Interviewer: The surface this nanobody covers is a patch of strands and loops, with a few helical residues, on a cyclophilin TM1367-like domain-containing protein.

The target reads: MRIKLIFDEKEEVLAELFDTGCAKAIYDILPIEANLNTWGDEFYFSIPLEYPLDETATLKVKAGDIGYWPPGKAMAIFFGPTPASVDENPVPASEVNIIGRLLEDPAKLKKFKKFKKIKIVSL

The starting nanobody reads: QVQLQESGGGLVQPGGSLRLSCAASGFTFSDYPLYWVRQAPEKGLEWVSTIFQSGIYKYYKDSVKGRFTVSRDNAKNTLYLQMNSLKPEDAAQYYCARDSDDEEYSFYRGQGTQVTVSS

Computed backbone of the complex, before any changes:
Amino acid sequence: MRIKLIFDEKEEVLAELFDTGCAKAIYDILPIEANLNTWGDEFYFSIPLEYPLDETATLKVKAGDIGYWPPGKAMAIFFGPTPASVDENPVPASEVNIIGRLLEDPAKLKKFKKFKKIKIVSL
Amino acid sequence: QVQLQESGGGLVQPGGSLRLSCAASGFTFSDYPLYWVRQAPEKGLEWVSTIFQSGIYKYYKDSVKGRFTVSRDNAKNTLYLQMNSLKPEDAAQYYCARDSDDEEYSFYRGQGTQVTVSS
């Protein structure tokens, strides 16, 4: 399922949501608007969905992964190391459902850390 | 204008306790996750703990779980680290930190506070 990430109504990034229960539930509530938070090279933001950890739950993520983090009711977008990382790879604070991936170079998002808002739309 | 100031370090015996404080100003404190990092002599910075905005979600490096407790008082713009059962390997300069929005991963921190553990 193709989506577009729009940062402060200025920069756009293509992504996809997978064919999982959690990812479908997120797709069904698009469009989403939210205030961005950062945690190292991770964006996260609360969405109007409560969903438990599922069969995709993991601590092992890669730059470009999009997850759902139940404690924050949040989508998470990983684009580099987090405070918990020991190398260039992201490490989440706790397990996330893997719900999608960026279709563009994750390093592009490092330049977006000053942005305050995200909008997510279906394509 | 982001300012962070750590305090509460000192000398304790193994098994002892300390409580660190971090006074914050120059930003909306409740809008940010905060974390503690530490640096021992001849070592790099090491992540210790993160607390998210509400203070409910707290995460720790495995070696300090069950011994350290992070907390925050959003009304007082203050971050805390309660350190119990201190070990010699916990001796370090401790910093509170907030992410910077400026580039690749970087963060604001204060001057730090020294924790020394010796018999």
């Amino acid at each position: 399922m193709r989506i577009k990430l729009i940062f402060d109504e200025k920069e756009e990034v293509l992504a996809e949501l997978f064919d999982t229960g959690c990812a479908k539930a997120i797709y069904d509530i698009l469009p989403i608007e939210a205030n961005l938070n950062t945690w190292g090279d991770e964006f996260y933001f609360s969405i109007p969905l409560e969903y438990p950890l599922d069969e995709t739950a993991t601590l092992k993520v890669k730059a470009g992964d999009i997850g759902y983090w139940p404690p924050g009711k949040a989508m998470a977008i990983f684009f580099g190391p987090t405070p918990a990382s020991v190398d260039e790879n992201p490490v989440p604070a706790s397990e996330v459902n893997i719900i999608g991936r960026l279709l563009e170079d994750p390093a592009k998002l490092k330049k977006f850390k000053k942005f305050k808002k995200i909008k997510i739309v279906s394509l | 204008q982001v300012q962070l100031q750590e305090s509460g370090g000192g000398l304790v015996q193994p098994g002892g306790s300390l409580r660190l404080s971090c006074a914050a100003s120059g930003f909306t404190f409740s809008d940010y996750p905060l974390y503690w990092v530490r640096q021992a002599p001849e070592k790099g910075l090491e992540w210790v703990s993160t607390i998210f905005q509400s203070g409910i979600y707290k995460y720790y490096k495995d070696s300090v779980k069950g011994r350290f407790t992070v907390s925050r008082d959003n009304a007082k713009n203050t971050l805390y680290l309660q350190m119990n059962s201190l070990k010699p390997e916990d001796a370090a300069q401790y910093y509170c930190a907030r992410d910077s929005d400026d580039e690749e991963y970087s963060f604001y921190r204060g001057q730090g506070t020294q924790v020394t553990v010796s018999s």

What lies in that patch?

Designer: The target offers aromatic W39, Y44 and W69, a loop around P83, and lysines from K110 to K116. Numbering runs sequentially along each chain, with no antibody scheme. Every structure and binding effect here is a computational prediction, not a measurement.

Interviewer: In the first round, how would the nanobody mutation D101W change the interaction?

Designer: It is predicted to weaken it greatly. This CDR3 aspartate grazes target K113, K114 and K116, and the variant has no reliable pose. A bulky, uncharged ring may suit those lysines poorly.

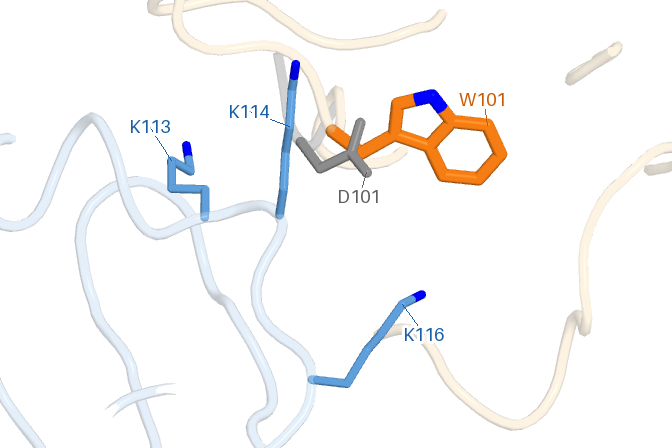
D101W near target K113, K114 and K116, with the old side chain gray, the new one orange and target residues blue. Throughout, dashed lines are the polar contacts of just the one model drawn; the text follows the consensus of the predictions, so the two can differ.

Interviewer: Is F52R with E103R a gain, a loss or neutral?

Designer: A large predicted loss. In CDR2, F52 rests against target W39, Y44, W69 and A93, while CDR3's E103 skims target K110 and K113. The variant cannot be placed confidently. Either charge in an aromatic cluster or repulsion from lysines could be responsible.

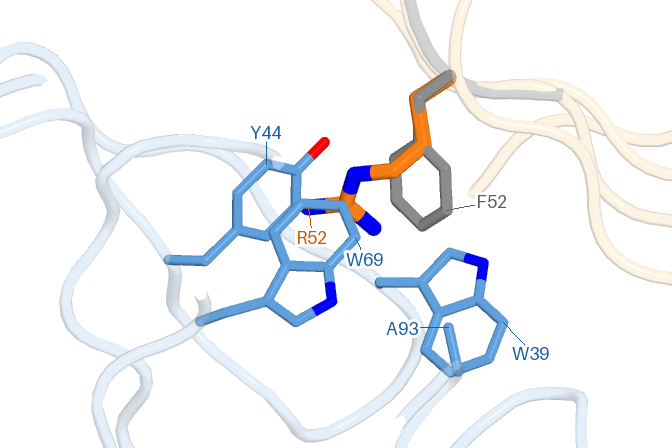
F52R laid onto the earlier pose, with target W39, Y44, W69 and A93.

Interviewer: Does D99S improve binding, or is it a liability?

Designer: A predicted liability. D99 in CDR3 hydrogen-bonds to the backbone of target W39 and G40 and leans on W39. Serine yields no dependable pose, perhaps because it lacks the carboxylate.

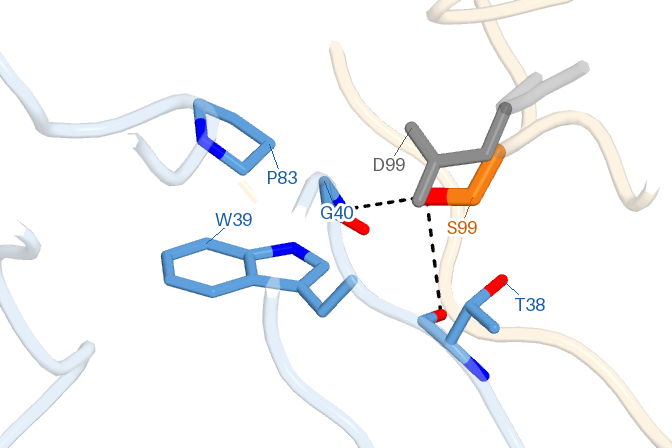
D99S beside target T38, W39, G40 and P83.

Interviewer: What does D102R do to binding?

Designer: It enhances predicted binding and becomes the current lead. Neither side chain holds a lasting target contact from this CDR3 position, so contacts don't explain the gain.

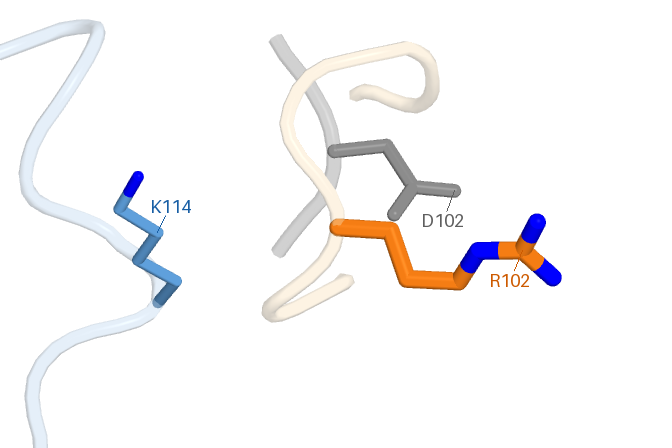
D102R with target K114.

Interviewer: How would D99L affect that lead?

Designer: It would sharply weaken modelled binding. Here D99 also hydrogen-bonds to target T38, and leucine leaves the pose uncertain. Its side chain cannot accept hydrogen bonds, which probably matters.

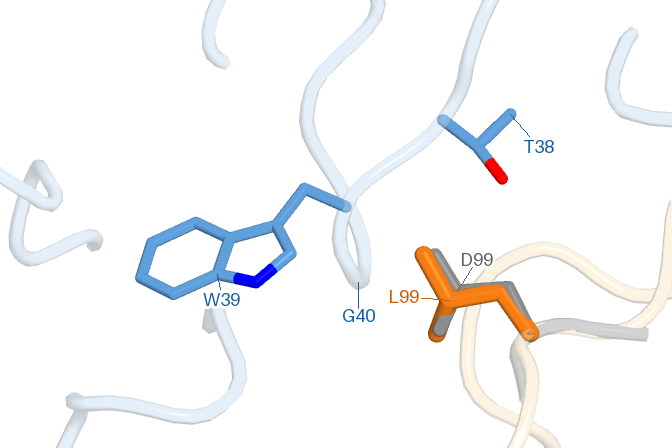
D99L laid onto the earlier pose, with target T38, W39 and G40.

Interviewer: How would you label Y35L: gain, loss or neutral?

Designer: A computed gain, and it joins the current lead. Leucine keeps this CDR1 position against target P83. Binder Y105 now meets target T82 and bonds to its backbone, and binder F107 reaches P83, though D99 loses its bond to target T38. The smaller side chain may let CDR3 settle against that loop.

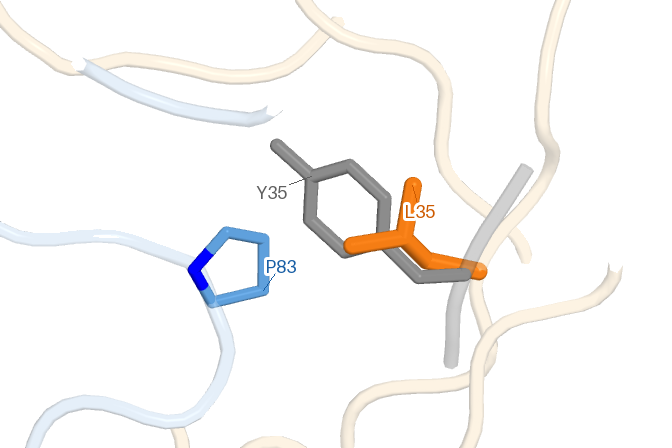
Y35L beside target P83.

Interviewer: Does Y59F help or hurt?

Designer: It hurts predicted binding. Both rings lie against target W69, A93 and S94 from CDR2, but only tyrosine hydrogen-bonds to S94. The hydroxyl seems useful, though that bond need not be the reason.

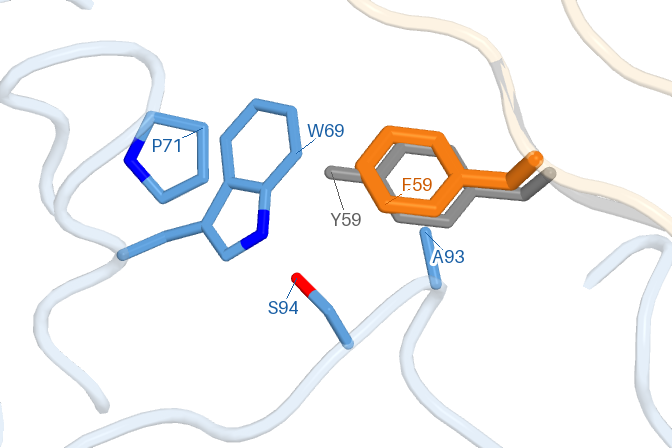
Y59F among target W69, P71, A93 and S94.

Interviewer: Explain what P33D does.

Designer: It severely impairs computed binding. This CDR1 proline lightly brushes target T38, W39 and Y44, and aspartate gives no trustworthy pose. A charge beside aromatic rings may be costly, or the loop may need proline's rigidity.

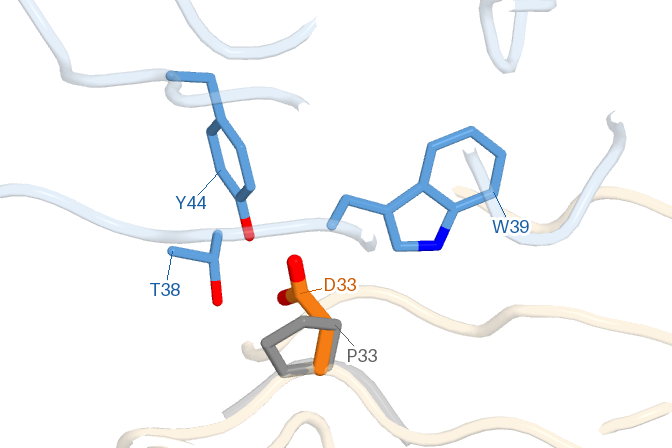
P33D laid onto the earlier pose, with target T38, W39 and Y44.

Interviewer: How would Y105F change the interaction?

Designer: It likely wouldn't, by the prediction, so the current lead keeps tyrosine. Phenylalanine loses the backbone bond to target T82 but still meets G40 and T82, adding P81 and P83. Binder D99 trades its contact with target W39 for a salt bridge to K113, while binder D101 and R102 gain hydrogen bonds to target T38 and K113, respectively. These changes may cancel out.

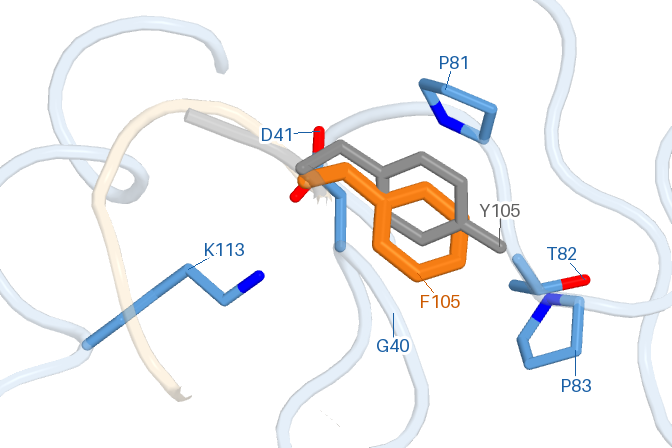
Y105F with target G40, D41, P81, T82, P83 and K113.

Interviewer: Gain, loss or neutral for L35A?

Designer: A large modelled loss. Leucine sits against target P83, whereas alanine leaves the nanobody without a clear placement. Leucine does better than tyrosine here, but a lone methyl is probably too small to reach the proline.

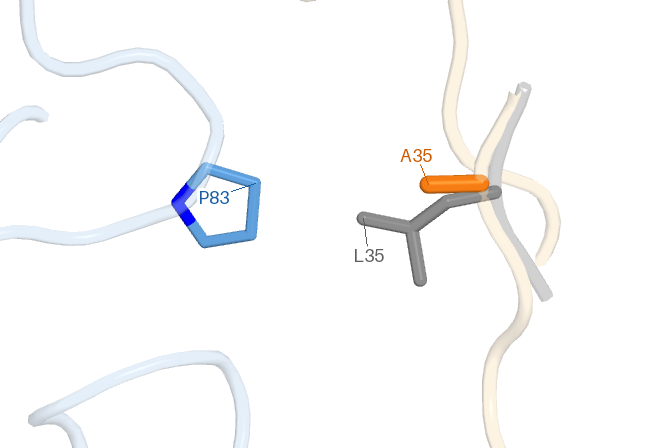
L35A beside target P83.

Interviewer: Is S100F an improvement or a liability?

Designer: A serious liability in the prediction. This CDR3 serine just grazes target T38 and K113, and no convincing pose emerges with phenylalanine. There may be no room for a ring.

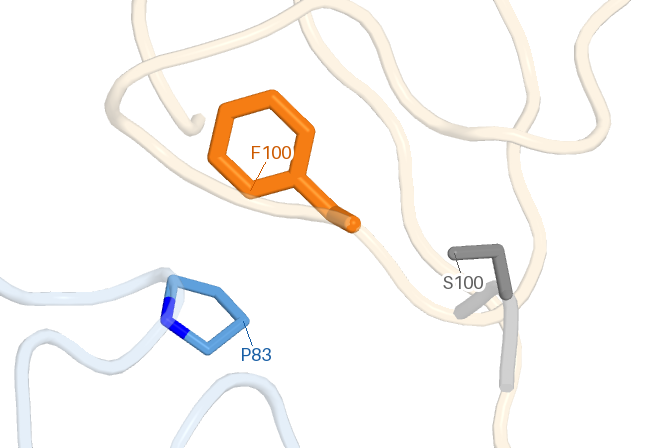
S100F laid onto the earlier pose, with target P83.

Interviewer: What does Y105W do to binding?

Designer: It is expected to impair it. Tryptophan covers target G40, P81, T82 and P83 without tyrosine's backbone bond to T82, and binder D99 leaves target W39. Phenylalanine does all that without penalty, so the extra bulk is a likelier cause, especially as binder F107 now loses target P83.

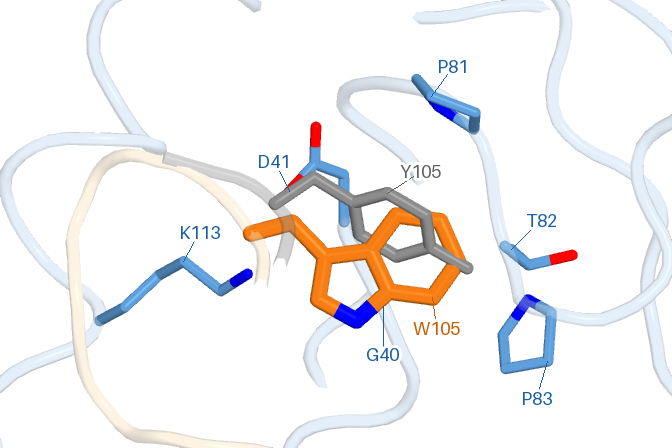
Y105W with target G40, D41, P81, T82, P83 and K113.

Interviewer: How would a round combining D101E and F107Y change the interaction?

Designer: It is predicted to strengthen it, and both enter the current lead. E101 skims target K113 and K114 as aspartate does, plus K116, while Y107 touches target P83 more lightly than phenylalanine. Binder D99 gains bonds to target T38 and the W39 backbone, and binder Y105 swaps its bond to target T82 for contact with P83. The benefit may be indirect, and neither mutation can be credited alone.

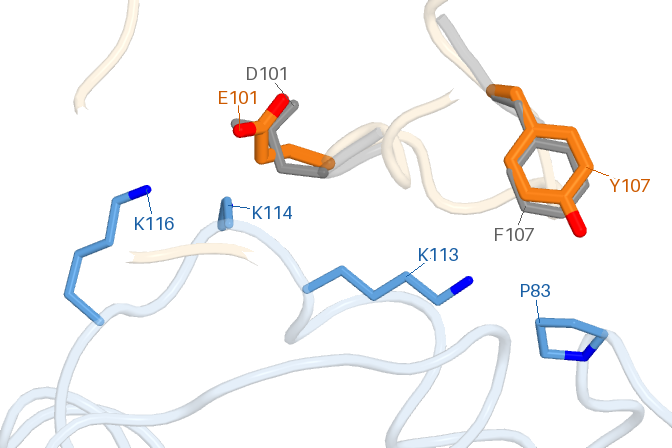
D101E and F107Y with target P83, K113, K114 and K116.

Interviewer: Which label fits E103P?

Designer: Loss, and a large one as computed. E103 now lies against target K110 and K111, while proline only brushes K110 and K113. Binder D99 loses its bonds to target T38 and W39, and binder Y105 leaves target P81. Proline may bend CDR3 out of shape.

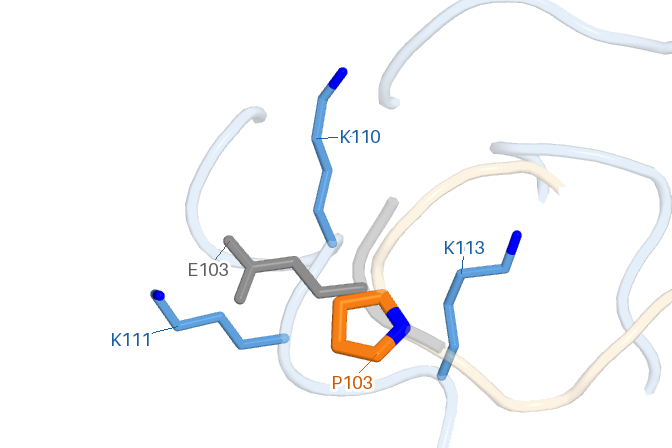
E103P near target K110, K111 and K113.

Interviewer: On the current lead, does Y59F help or hurt?

Designer: It hurts predicted binding badly. Either ring meets target W69, A93 and S94, and this time tyrosine has no S94 bond to lose, so local contacts don't explain it. Binder Y57 gains a bond to the backbone of target P71, but binder D99 loses those to target T38 and W39, suggesting a wider shift.

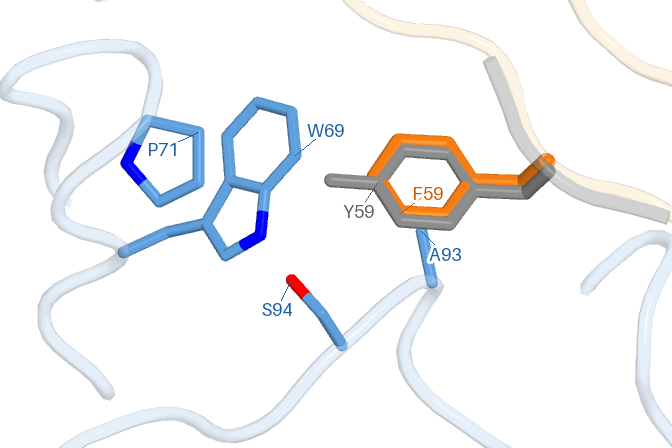
Y59F among target W69, P71, A93 and S94.

Interviewer: Explain what D99S does in this background.

Designer: It greatly impairs modelled binding. Aspartate bonds to target T38 and the backbone of W39 and G40, and serine again gives no reliable pose. Together with leucine's result, that points to a need for the carboxylate.

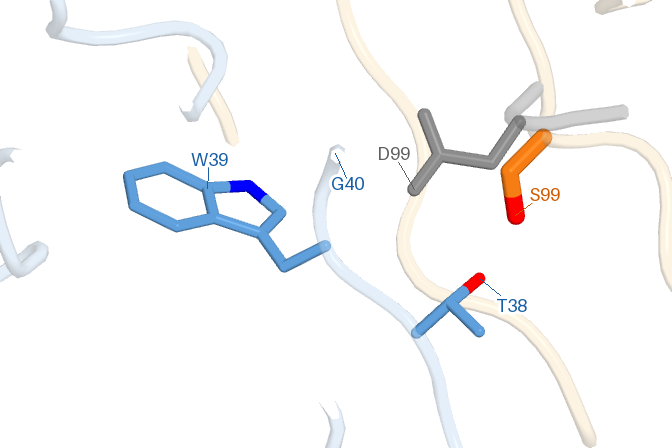
D99S laid onto the earlier pose, with target T38, W39 and G40.

Interviewer: How would T50L change the interaction?

Designer: It is expected to weaken it sharply. T50 in CDR2 both touches and hydrogen-bonds to target W39, and the leucine variant has no settled placement. Losing the hydroxyl, adding bulk, or both could explain that.

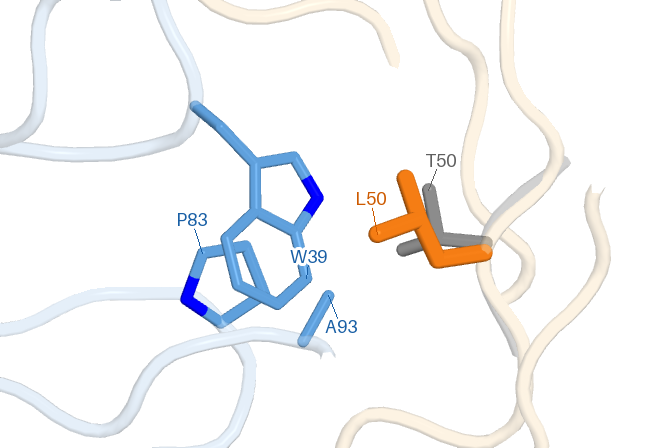
T50L laid onto the earlier pose, with target W39, P83 and A93.

Interviewer: Which design comes out best overall?

Designer: The one carrying Y35L, D101E, D102R and F107Y. Its predicted binding is far better than the starting nanobody's, and its interface is modelled with confidence.

Its sequence is: QVQLQESGGGLVQPGGSLRLSCAASGFTFSDYPLLWVRQAPEKGLEWVSTIFQSGIYKYYKDSVKGRFTVSRDNAKNTLYLQMNSLKPEDAAQYYCARDSEREEYSYYRGQGTQVTVSS

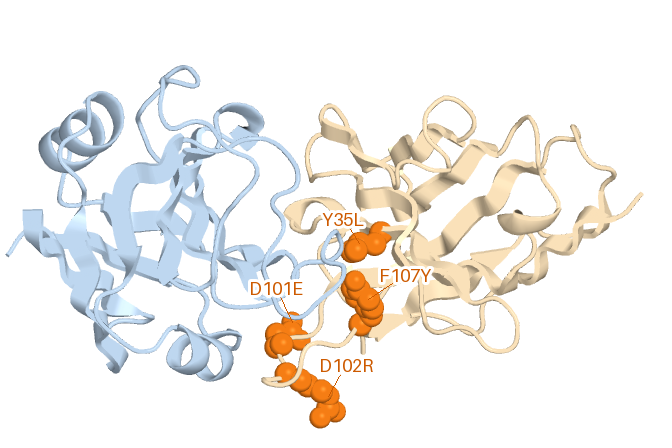
The final complex, with the target pale blue, the binder pale orange and side chains that differ from the start as orange spheres.

Interviewer: So what does this target want from a binder?

Designer: The predictions favor surrounding target W39 with a small hydrogen-bonding threonine at binder position 50, an aspartate at 99 and an aromatic ring at 52, although that ring is only ever changed alongside another mutation. Against the target's P83 loop, they favor a medium-sized hydrophobic leucine at binder position 35 and tyrosine or phenylalanine at 105. They prefer tyrosine at binder position 59, beside target W69, and are compatible with glutamates at 101 and 103 near the target's lysines. Arginine beats aspartate at binder position 102, though, so charge matching is no general rule.

Binder W47 against target P83 and A84, Q53 bonding to target N37 and Y44, and Y57 against target P71 complete the interface, but no mutation tests them. The predictions argue against large rings at binder positions 100 and 101, tryptophan at 105, aspartate at 33, alanine at 35 and proline at 103, and against giving up the polar groups of T50, Y59 or D99.